Researcher: The surface this nanobody covers on glutaredoxin is a strand and its flanking loops, where acidic side chains sit among hydrophobic ones.

The target sequence is MNTIVLYTNGGQESDRCRDLLISLNGEFLEYQLDEDFNDRQFRSEFGERAEYPQVAVGYEHIGGLKETLHYLKEEGLI

The starting nanobody is EVQLLESGGGEVQPGGSLRLSCAASGFTFSRKVMSWYRQAPGKQREWVSVIFTTGSTRYAESVKGRFTISRDNAKNTLYLQMSSLRAEDTAVYYCAKPGFGPDSIYDGGNYYWGQGTLVTVKP

The predicted pose of the binder on its target:
């Protein structure tokens, strides 16, 4: 089973992505900026130009909210 | 700083029941996956159960049907209701929160741990 992991900050897109995953009754881990990691760690993992939020499934980086919606549509979940 | 404080352990006869609690602070409890692990004497720490933010739960095969994980987000507290206890359930039980890093929720990798609470099932 591949674990969905959500990396968030306090922004609106992070909130929308969390709400999306909750609405699908998803099993996911959430890591929050300045609670679970700092910006340097985020940049090390996702790149210097990465934006919040980020979603990973298993070992693959899916992307932000738009990419997650695309992923979910392709998997038939929306 | 993440703090996890387990309680509720003790001695019990086979077939008995115990309820473990874990008081959590230093993080947004309602948004975090929480787990129970245990470590028997001379053995590696092993996963017992997990509860997701949506309320979905999963259990190790050895405890299915006997243990129930639950949470109270208003009290920042994680619970483990144990019943039909057996000698092999004797262990120190740990509350766990995933830390940043590799994303396995079953392996106990980069986790924050409490001090543990001892459960002893007498012969």

Modeller: Every structure and outcome here is a prediction, with no measured affinity behind it. Numbering runs sequentially along each chain and follows no antibody scheme. Each mutant is compared with the parent sequence, the best design so far.

Researcher: In CDR2, F52 rests against target E27 and F28, and S56 hydrogen-bonds to E27. Would F52K+S56R bind less well than the parent sequence?

Modeller: Yes, it is predicted to bind far less well, with no reliable placement. Positive charge near E27 evidently cannot replace the ring and hydroxyl, though neither edit can be blamed alone.

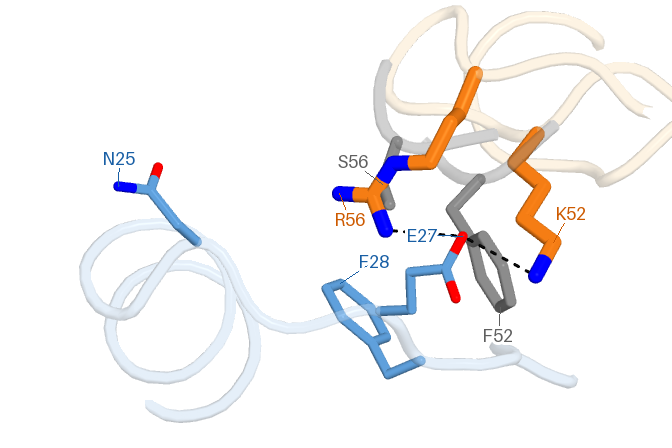
F52K+S56R beside target N25, E27 and F28, with old side chains gray, new ones orange and target residues blue. Here and below, any dashes link polar atoms that lie close in one sampled model; the description keeps to bonds found in a majority of the models.

Researcher: P98 in CDR3 touches target L29. Could P98G cost the binder some grip?

Modeller: Yes, the modelled grip loosens, and the binding position becomes uncertain. Glycine may leave the loop too flexible.

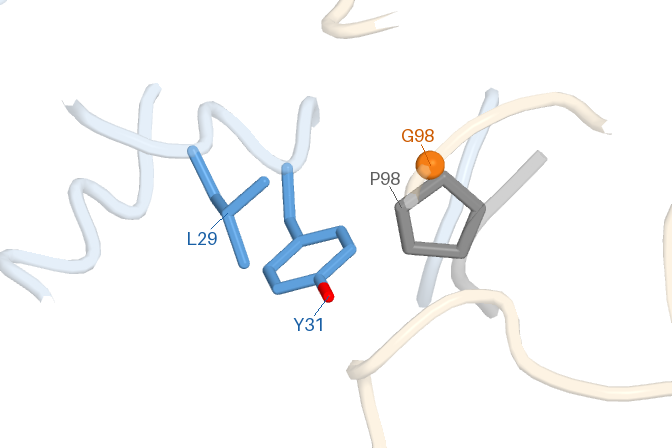
P98G beside target L29 and Y31.

Researcher: Could S56Y, replacing the serine bonded to target E27, give a tighter hold?

Modeller: No, a looser hold is expected, with no clear pose. Tyrosine may be too long to put its hydroxyl where serine does.

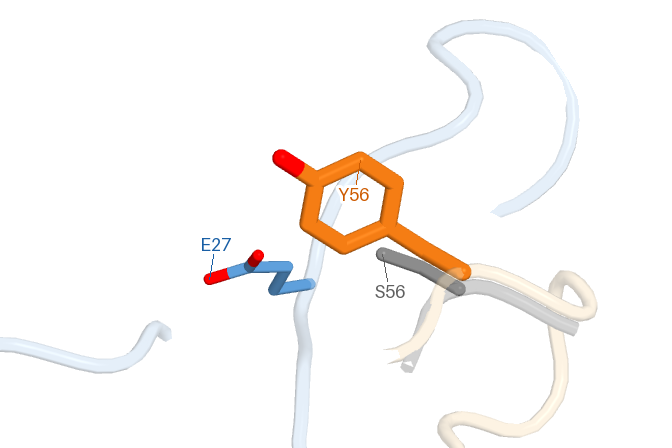
S56Y beside target E27.

Researcher: G99 in CDR3 makes a backbone hydrogen bond to target Y31. Would G99R bind less well?

Modeller: No, about as well in the prediction, so the starting design stays. Arginine only grazes Y31, and small contact shifts elsewhere bring no net gain.

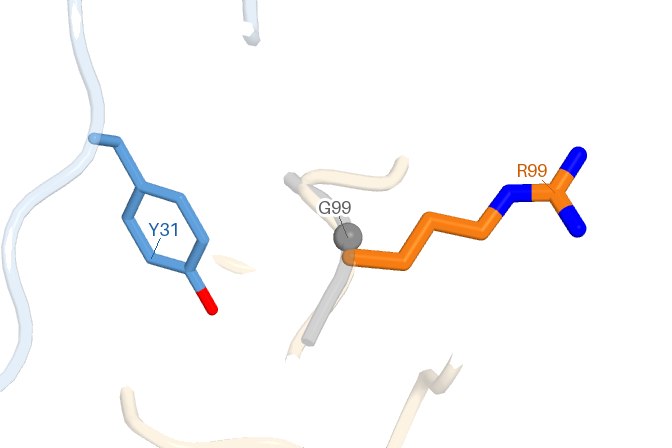
G99R beside target Y31.

Researcher: R31 in CDR1 lies against target R18 and E30. Could R31Y+G99K, which also replaces that glycine bonded to target Y31, cost some grip?

Modeller: No, the predicted grip tightens greatly, and this becomes the parent sequence. The new tyrosine meets target R18, E30 and Q32, while lysine just brushes target Y31. Removing a positive charge beside R18 might help, but this mutant cannot separate the edits.

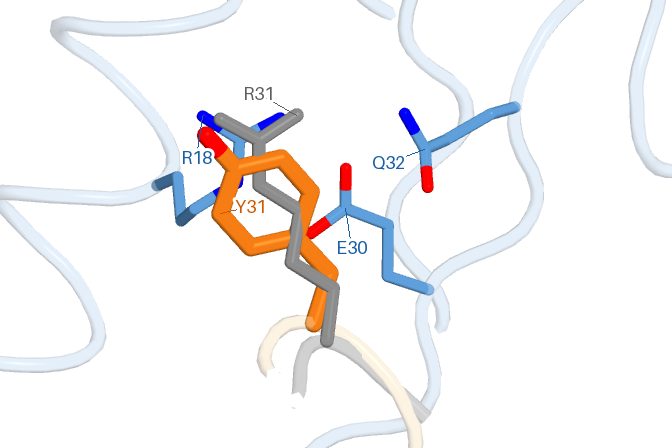
R31Y beside target R18, E30 and Q32.

Researcher: Y31R+V33I removes that tyrosine and enlarges a CDR1 valine touching target L29. Could it give a tighter hold?

Modeller: No, the computed hold is far looser. Arginine sits near the like-charged R18 and loses target E30 and Q32, while isoleucine still touches L29. Repulsion, crowding or both could be responsible.

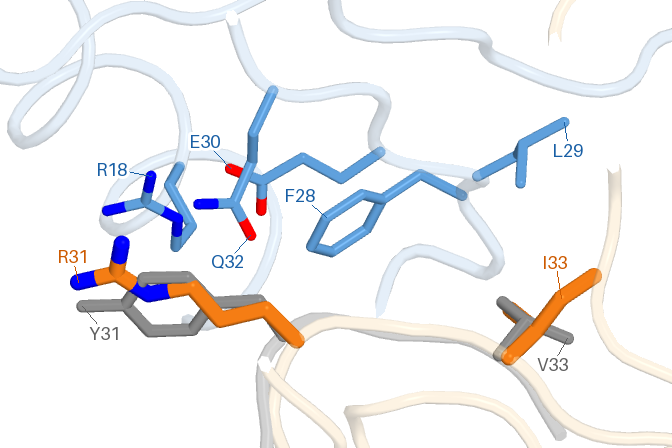
Y31R+V33I beside target R18, F28, L29, E30 and Q32.

Researcher: Binder F52 now leans on target E27 alone. Would F52W bind less well than the parent sequence?

Modeller: Yes, far less well by prediction. No dependable pose emerges, so a poor fit for the larger ring is only a guess.

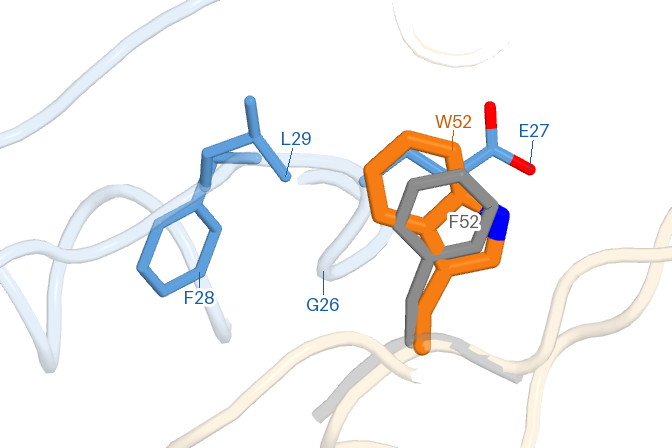
F52W beside target G26, E27, F28 and L29.

Researcher: D103 in CDR3 has no lasting contact with the target. Could D103H cost some grip?

Modeller: Yes, the modelled grip loosens sharply, and the binder's placement is uncertain. The contacts do not explain this loss.

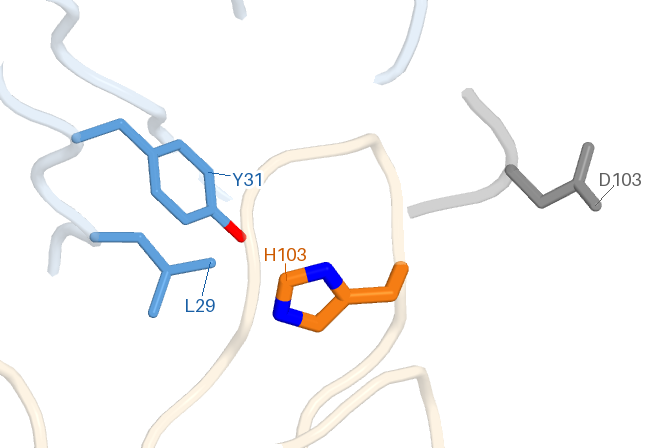
D103H, with the mutant laid onto the earlier design's pose, beside target L29 and Y31.

Researcher: Its neighbour P102 also lacks a consistent contact. Could P102S give a tighter hold?

Modeller: Yes, a tighter hold is predicted, and the edit is kept. S102 makes a backbone hydrogen bond to target Y31, and binder D103 makes one to target T3, which binder I105 now touches too. Removing proline's constraint probably lets the loop settle against the target.

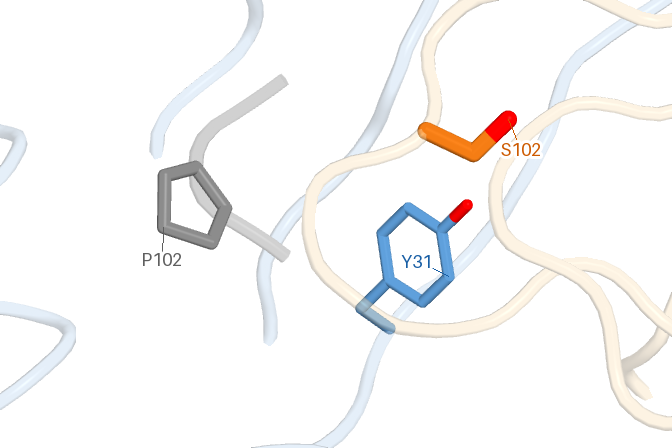
P102S, with the old binder laid onto the new pose, beside target Y31.

Researcher: K32 in CDR1 touches target E30, hydrogen-bonds to Q32 and forms salt bridges with E35 and D36. Would K32D bind less well?

Modeller: Yes, predicted binding is far weaker. Aspartate keeps no stable contact, and binder F27 and Y31 lose contacts as well. A short, negative side chain facing this acidic patch is probably repelled, unsettling CDR1.

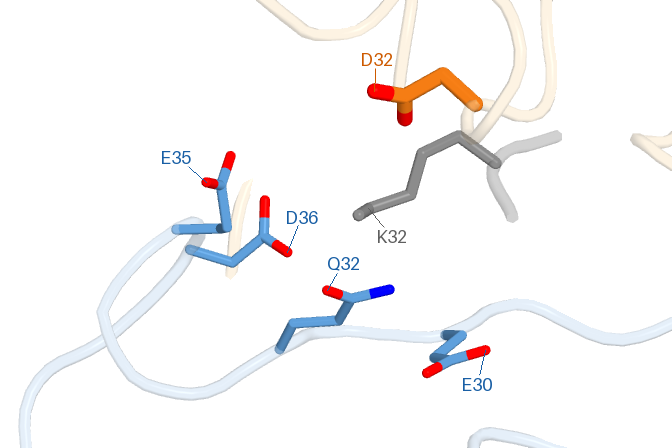
K32D beside target E30, Q32, E35 and D36.

Researcher: With S102 in place, binder F52 still rests on target E27. Could F52W cost some grip in this setting?

Modeller: Yes, the computed grip loosens. Tryptophan reaches target E27 and F28, but binder I105 loses target T3. The larger ring may shift the binder unfavorably despite touching more.

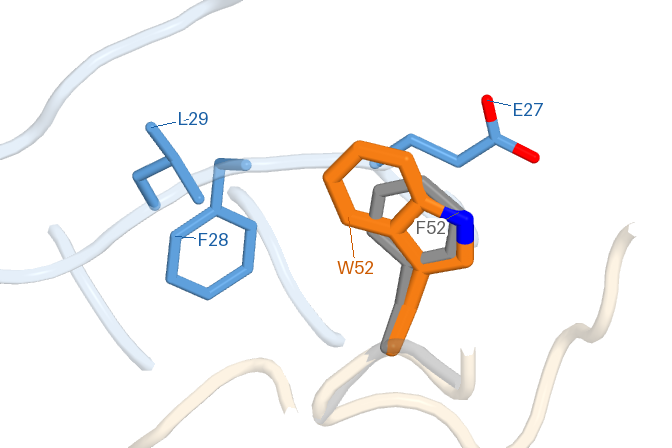
F52W beside target E27, F28 and L29.

Researcher: Binder K99 now makes a backbone hydrogen bond to target Y31. Could reverting it with K99G give a tighter hold?

Modeller: No, the expected hold is looser. Glycine keeps that bond, so the contacts do not explain it. Lysine may restrain the loop or complement the acidic surface, although arginine's lack of benefit in the starting design argues against charge alone.

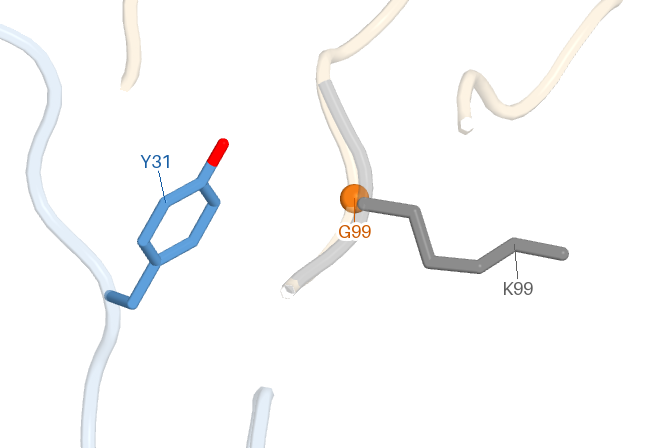
K99G beside target Y31.

Researcher: Binder D103 now bonds through its backbone to target T3. Would D103I bind less well?

Modeller: No, it is predicted to bind better, and it becomes the parent sequence. Isoleucine keeps the bond and nestles against target V5, G58 and Y59, a largely nonpolar patch that probably suits it better than aspartate. Histidine's poor result suggests that removing the charge is not enough, though that mutant still carries P102.

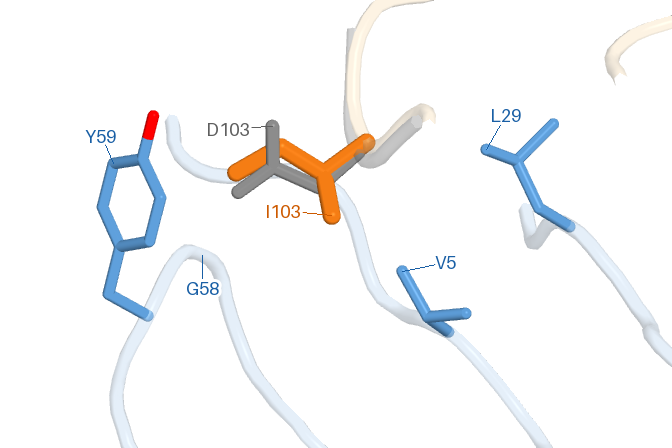
D103I beside target V5, L29, G58 and Y59.

Researcher: Binder Y31 touches target R18, E30 and Q32, and binder F52 touches target E27. Could Y31R+F52W cost some grip?

Modeller: Yes, the modelled grip loosens greatly. Arginine retains only the like-charged R18. Tryptophan adds target F28, but binder T53 and T54 lose target I22 and N25 respectively, suggesting that CDR2 is displaced.

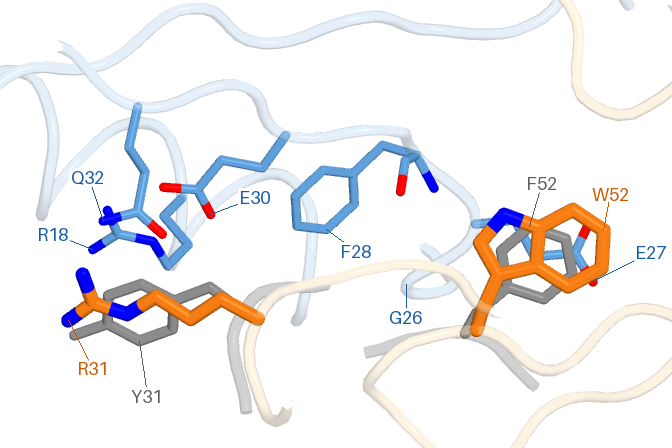
Y31R+F52W beside target R18, G26, E27, F28, E30 and Q32.

Researcher: Could Y31R alone, replacing the same ring against target R18, E30 and Q32, give a tighter hold?

Modeller: No, the predicted hold stays similar, and tyrosine is retained. Arginine touches R18 and E30, and the nearby like charge seems tolerated. That casts suspicion on V33I and F52W in the paired losses, although the edits may interact.

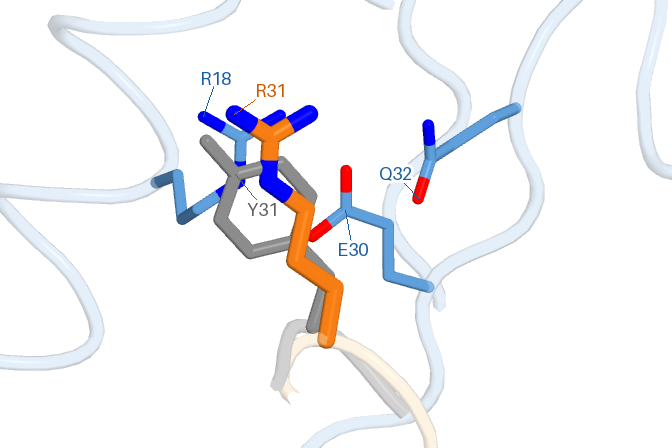
Y31R beside target R18, E30 and Q32.

Researcher: K97 in CDR3 forms a salt bridge with target D36. Would K97G bind less well?

Modeller: Yes, less well in the prediction. That bridge disappears, and binder K32 loses its links to target Q32 and E35 while gaining a hydrogen bond to the E30 backbone. K97 probably helps keep the acidic loop aligned with the binder.

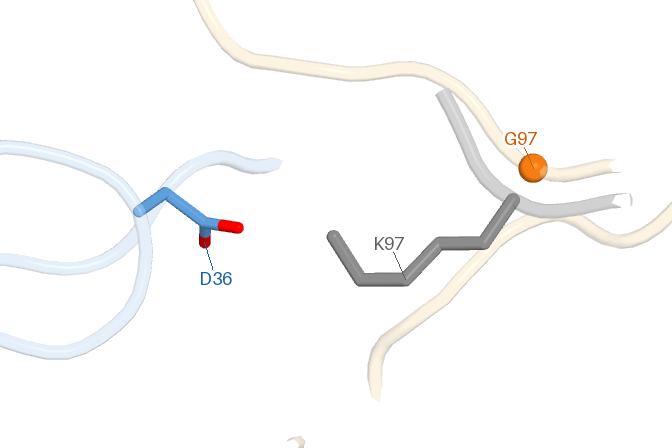
K97G beside target D36.

Researcher: Which design comes out best overall?

Modeller: The one carrying R31Y+G99K+P102S+D103I. It is predicted to bind far better than the start, with a confidently modelled interface.

Its sequence is EVQLLESGGGEVQPGGSLRLSCAASGFTFSYKVMSWYRQAPGKQREWVSVIFTTGSTRYAESVKGRFTISRDNAKNTLYLQMSSLRAEDTAVYYCAKPKFGSISIYDGGNYYWGQGTLVTVKP

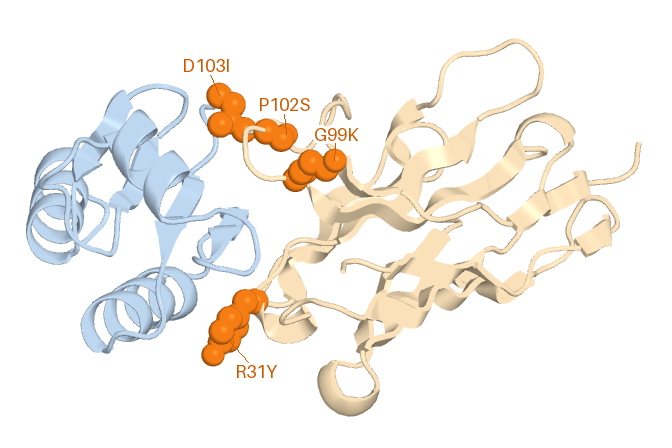
The whole final complex, with the target pale blue, the binder pale orange and side chains that differ from the start as orange spheres.

Researcher: What does this target want from a binder?

Modeller: The predictions favor lysines at binder positions 32 and 97, facing the target's acidic E35 and D36 loop. In CDR3 they favor proline at 98, lysine at 99 and serine at 102, the latter two bonding through their backbones to target Y31, and a hydrophobic isoleucine at 103 against target V5, G58 and Y59. Binder F100 sits among target Y7, Y31 and F37, and binder F27 and T28 meet target E35, though no edit tests them. Near target E27, the preference is for phenylalanine at 52 and a small hydrogen-bonding serine at 56. Position 31 accepts tyrosine or arginine in the best design.

The predictions disfavor an acid at 32, glycine at 97, 98 or 99, tryptophan at 52 and tyrosine at 56. Histidine at 103 and the pairs F52K+S56R and Y31R+V33I also fare poorly where tried, so even on this acidic surface, added positive charge is no general route to better predicted binding.